Q: The target is a phage tail assembly chaperone from Pasteurellaceae, possibly just one domain of it: MTQATSILEQLGINLKNEVTIKINDKLDLTFKRDNSAYDEFLNSVTSDNKLVPTKDYLLAIVKPAQREALSELLQFSEIALAIVEKVDSAFKPSFELKIKN

The starting design is a 78-residue minibinder: SDEEIERLIREIIRLAAVLQDLRRQFLRILREAPPGDPEGRRQIKRLRRAIRRAYRRLWSVYDQLEAEDRRQERRESQ

How does it sit?

A: It lays two helices, joined by a loop, against the target. On the first, Ile9 and Ile13 meet hydrophobic target residues including Leu8 and Phe95, while Phe26, Leu27 and Leu30 gather around the target's Phe41. On the second, Ile51 rests on target Leu42. Binder arginines 23, 31, 41 and 52 form salt bridges with target Asp88, Glu85, Asp48 and Asp39, respectively. All structures and effects on binding here are computed predictions, not measurements.

Q: What does the first round, Arg24Leu in the first helix with Leu65Met in the second, do?

A: It ranks about level, so the start remains the working design. Arg24 only grazed target Asp88, and Leu65 lay against target Ala4. The variant has no reliable placement, so its contacts cannot be read.

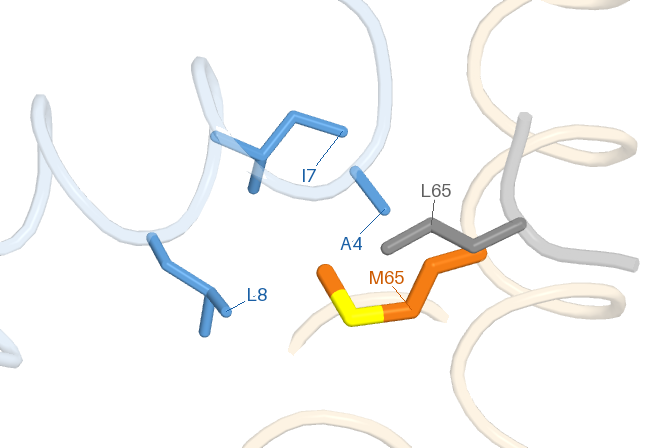
Leu65Met near target Ala4, Ile7 and Leu8, with the old side chain gray, the new one orange and target residues blue. These views use one predicted model apiece and draw its polar contacts as dashes; a bond that most other predictions lack is treated as absent in the text.

Q: And Ala17Ser, in the first helix?

A: The ranking hardly moves, and alanine stays. It had no consistent target contact, and the position of the added hydroxyl is uncertain.

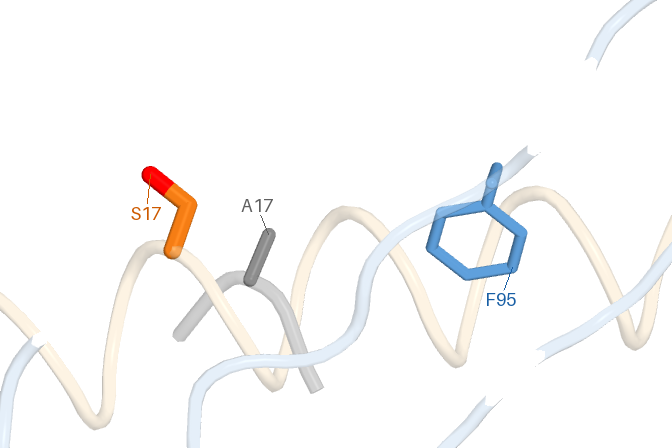
Ala17Ser beside target Phe95.

Q: What about Arg52Asn, in the second helix?

A: That ranks lower and is dropped. Arg52 paired with target Asp39 and hydrogen-bonded to target Asn43. The new pose is unresolved, but a short, neutral asparagine cannot make that salt bridge, which probably explains the decline.

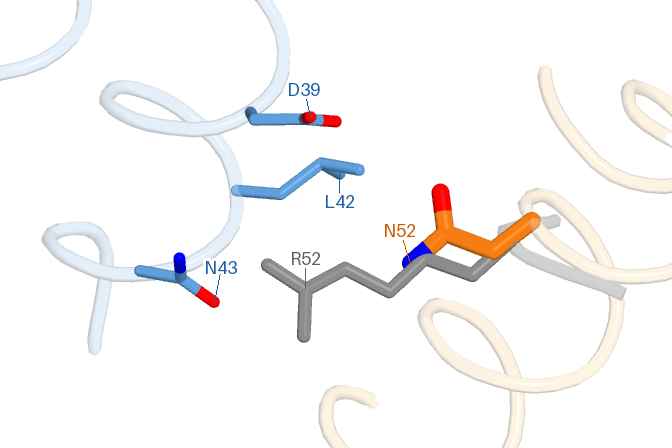
Arg52Asn with target Asp39, Leu42 and Asn43.

Q: How does Ile44Leu, on the same helix, fare?

A: About the same, so it is not kept. Leucine holds isoleucine's contact with target Ser47 and adds Thr46, while binder Phe26 loses target Phe41. This target loop seems to accept either shape.

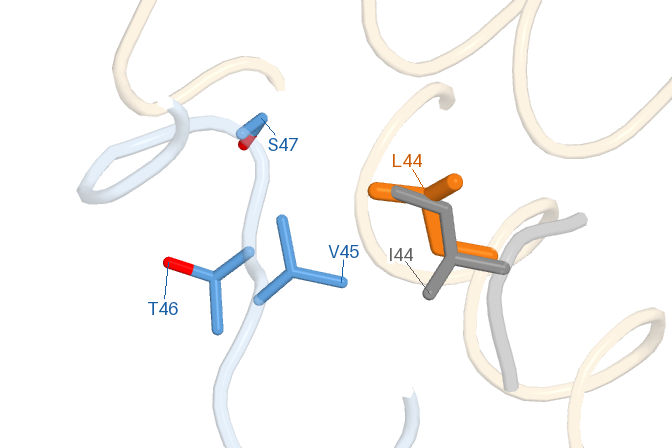
Ile44Leu against target Val45, Thr46 and Ser47.

Q: And Ile51Thr, two turns along?

A: It ranks lower, and isoleucine stays. Ile51 covered target Leu42. Threonine is smaller and more polar, so it likely suits that hydrophobic partner less, though no dependable pose confirms this.

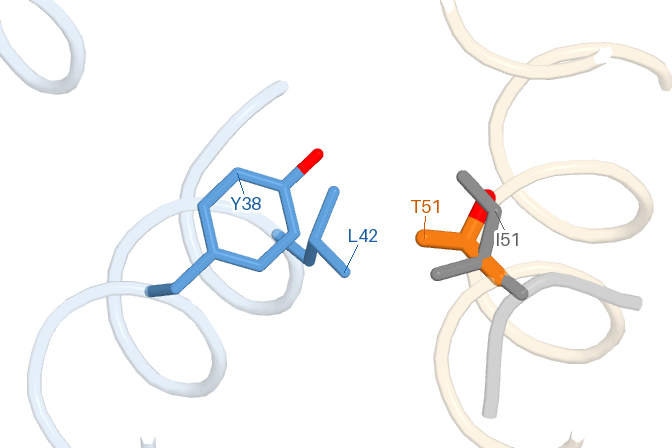
Ile51Thr near target Tyr38 and Leu42.

Q: What happens with Arg23Leu in the first helix and Gly36Asn in the loop?

A: The pair ranks lower and is set aside. Arg23 lay on target Tyr38 and bridged to Asp88, albeit near the target's positive Arg33. Gly36 made a backbone hydrogen bond to target Asp48. With the variant's placement uncertain, either edit could be responsible.

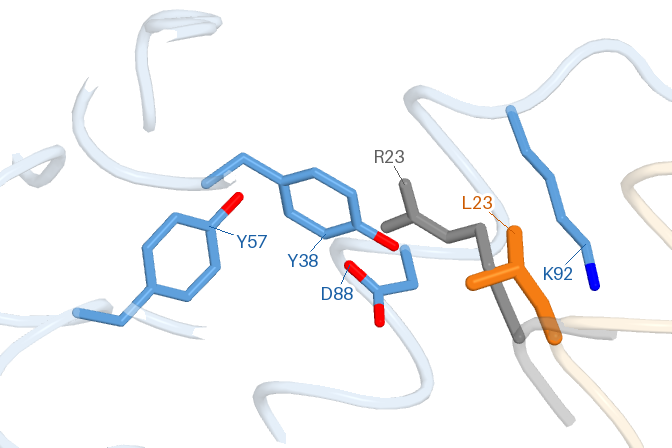
Arg23Leu among target Tyr38, Tyr57, Asp88 and Lys92.

Q: And Gln20Ser in the first helix with Pro34Gly in the loop?

A: This ranks higher and becomes the working design. Ser20 only brushes target Lys92, where glutamine rested against it. Gly34 skims target Ser47 and Asp48, where proline skimmed only Ser47. Glycine may let the loop relax, but the contacts do not explain the gain, and neither edit can take the credit alone.

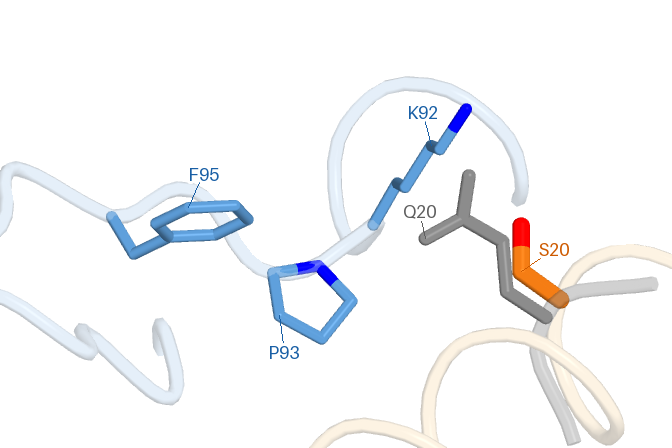
Gln20Ser beside target Lys92, Pro93 and Phe95.

Q: What of Arg23Thr with Arg48Lys, one on each helix?

A: Together they rank lower, so both arginines stay. Thr23 still touches target Asp88 but gives up the salt bridge and target Tyr38. Lys48 preserves arginine's hydrogen bonds to the backbone of target Leu42 and Val45. Elsewhere, binder Leu27 loses target Phe41, and Ile51 loses target Leu42. That thinner packing may matter as much as the lost charge.

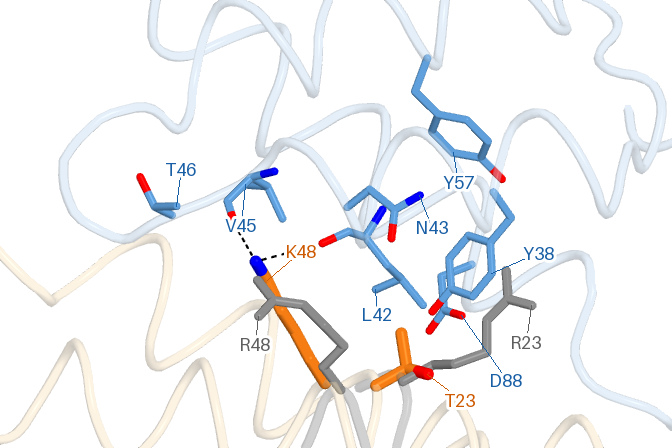
Arg48Lys and Arg23Thr with target Tyr38, Leu42, Asn43, Val45, Thr46, Tyr57 and Asp88.

Q: How does Ile44Leu do in the current working design?

A: It comes out level again and is left out. Both side chains touch target Thr46 and Ser47, although with leucine, binder Arg48 loses its hydrogen bond to the backbone of target Val45.

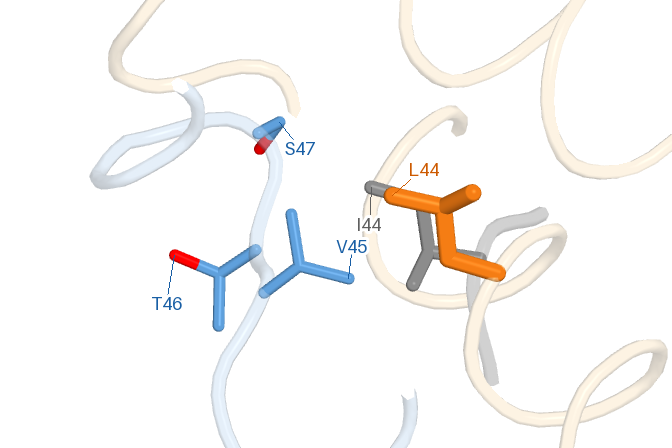
Ile44Leu alongside target Val45, Thr46 and Ser47.

Q: And Leu27Ile with Ile51Met, on the first and second helices?

A: They rank far lower and are discarded. Leu27 nestled among target Phe41, Val84, Glu85 and Asp88, and Ile51 lay on target Leu42. No convincing pose emerges. Both replacements are hydrophobic, so shape may be the trouble, at either position or both.

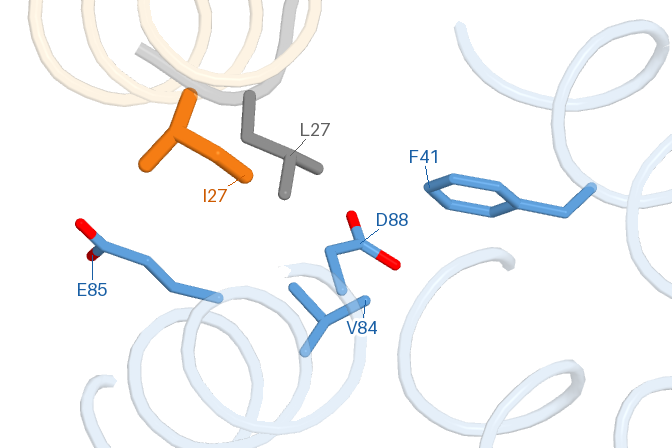
Leu27Ile among target Phe41, Val84, Glu85 and Asp88.

Q: What does Leu27Tyr do?

A: It ranks higher and joins the working design. Tyrosine gives up target Phe41 but still lies against Val84, Glu85 and Asp88, and now hydrogen-bonds to Asp88. A ring with a polar tip plausibly suits this partly hydrophobic, partly acidic surface. Binder Arg23 meanwhile loses both its bridge to Asp88 and its closeness to target Arg33, and binder Leu30 gains target Thr46 and Leu81.

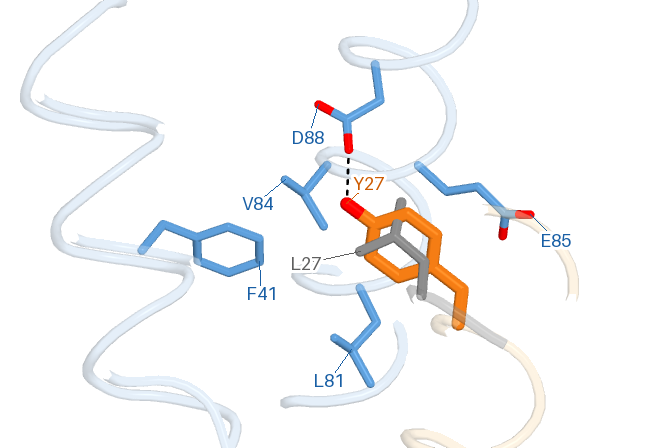
Leu27Tyr with target Phe41, Leu81, Val84, Glu85 and Asp88.

Q: And Arg24Leu paired with Leu65Arg?

A: The design ranks far lower, so neither is kept. Position 24 just grazes target Glu85 either way. Leu65 sat on target Leu8, whereas Arg65 hydrogen-bonds to the backbone of target Ile13 and approaches the target's positive Lys98. Trading hydrophobic packing for repulsion is the likelier cause, since Arg24Leu came out level alongside Met65, but that was in an earlier design.

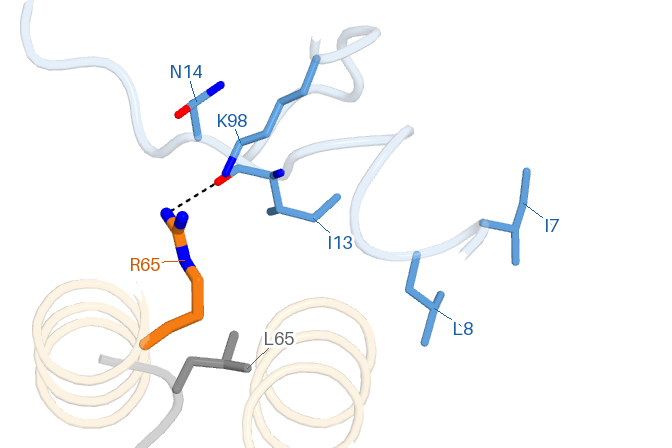
Leu65Arg near target Ile7, Leu8, Ile13, Asn14 and Lys98.

Q: What about Leu30Arg, late in the first helix?

A: It ranks far lower, and leucine stays. Leu30 touched target Val45, Thr46 and Leu81, with a backbone hydrogen bond to target Lys50. The variant cannot be placed with confidence, but a positive charge probably fits poorly among hydrophobic groups beside a lysine.

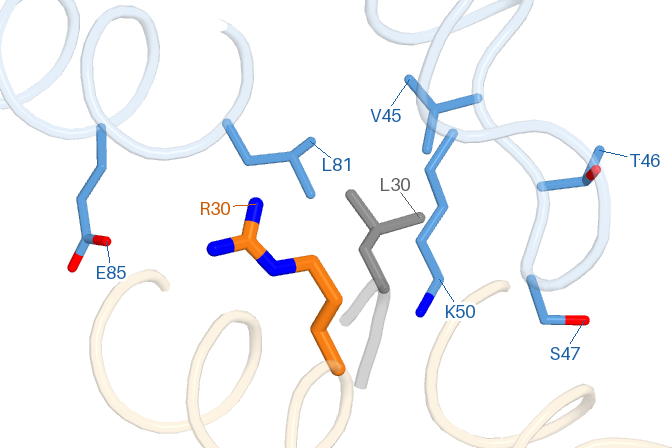
Leu30Arg among target Val45, Thr46, Ser47, Lys50, Leu81 and Glu85.

Q: And Glu66Leu with Asp69Asn, far along the second helix?

A: There is no clear change in rank, and the working design stands. Position 66 has no lasting contact before or after. Asp69 hydrogen-bonded to target Ser6 and touched Ile7, while Asn69 touches target Leu8 instead. Removing both negative charges brings no evident benefit.

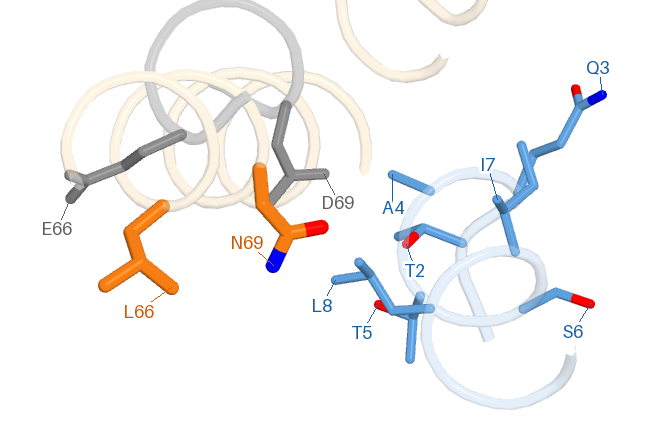
Asp69Asn and Glu66Leu beside target residues Thr2 through Leu8.

Q: How about Asp69Ala alone?

A: This one ranks higher and is carried forward. Alanine loses the bond to target Ser6 and only brushes Ile7 and Leu11. Farther off, binder Arg23 regains target Tyr38 and Asp88, and Ile51 regains target Leu42. A small, helix-favoring residue may seat the binder better. Charge removal alone is a weaker explanation, given the level result for the pair containing asparagine.

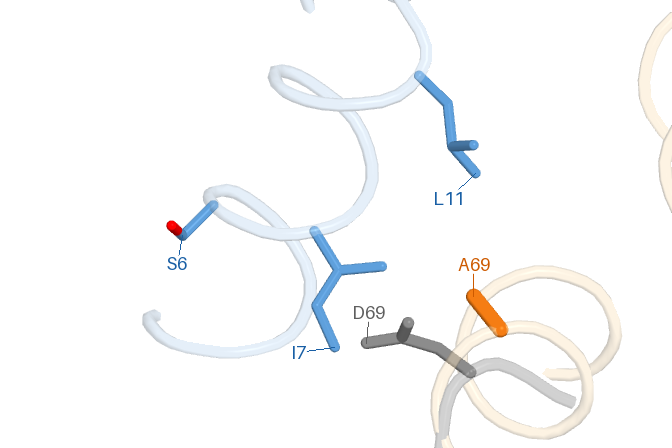
Asp69Ala near target Ser6, Ile7 and Leu11.

Q: What comes of Arg23Ser with Leu30Tyr?

A: The pair ranks higher, and both enter the working design. Ser23 gives up arginine's contacts with target Tyr38 and its salt bridge, merely skimming target Asp88 and Lys92. Tyr30 keeps leucine's contacts with target Val45 and Leu81 and its backbone bond to Lys50. It also leans on Lys50 and adds hydrogen bonds to that residue's backbone and to target Thr54. Unlike arginine, it offers polar contacts without a charge. That may drive the gain, though the edits are not separated. Arg23 is evidently dispensable here.

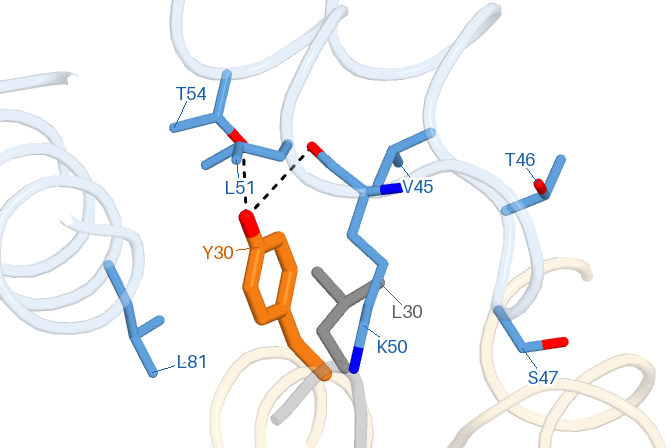
Leu30Tyr with target Val45, Thr46, Ser47, Lys50, Leu51, Thr54 and Leu81.

Q: And Pro35Glu in the loop with Glu73Leu near the binder's C-terminus?

A: They rank about even and are not adopted. Position 35 hardly reaches target Ser47 and Asp48 with either side chain. Leu73 loses glutamate's hydrogen bond to target Gln3, while binder Arg41 gains a backbone bond to target Ser47. These look like minor trades at the edges.

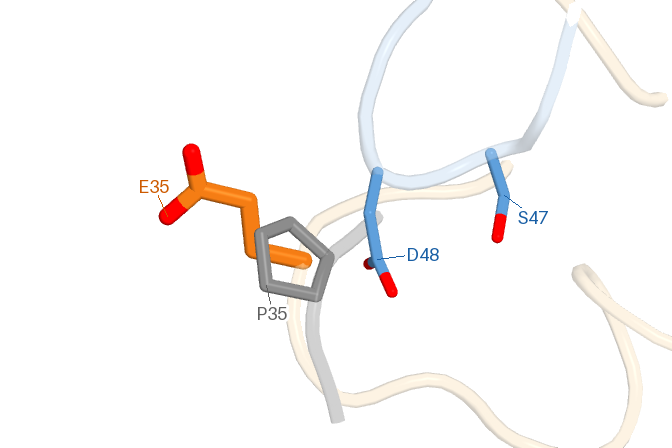
Pro35Glu beside target Ser47 and Asp48.

Q: Which design is best overall?

A: The one carrying Gln20Ser, Arg23Ser, Leu27Tyr, Leu30Tyr, Pro34Gly and Asp69Ala. It ranks far higher than the start, and its predicted interface is confident.

Its sequence is: SDEEIERLIREIIRLAAVLSDLSRQFYRIYREAGPGDPEGRRQIKRLRRAIRRAYRRLWSVYDQLEAEARRQERRESQ

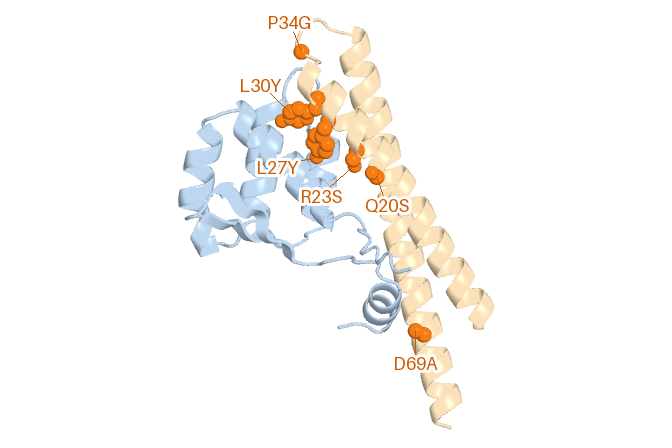
The final complex, with the target pale blue, the binder pale orange and side chains that differ from the start as orange spheres.

Q: What does this target want from a binder?

A: The predictions favor a hydrophobic center with well-placed polar tips. Binder Phe26 covers target Phe41 and Val45, and Ile51 covers target Leu42. Tyrosine at 27 packs while bonding to target Asp88. Tyrosine at 30, favored together with Ser23, does likewise around target Lys50 and Thr54.

Around that center, the predictions favor a long, positive side chain at 52 for target Asp39. Binder Arg31 and Arg41 meet target Glu85 and Asp48, though neither is tested by an edit. The target's N-terminal helix is met by hydrophobic residues such as binder Ile9, Ile12 and Leu65, with alanine preferred over aspartate at 69.

Avoid arginine at 30 and probably at 65, threonine at 51, asparagine at 52, and Ile27 combined with Met51. Position 44 takes isoleucine or leucine equally well, and the edits at 17, 35, 66 and 73 make little predicted difference.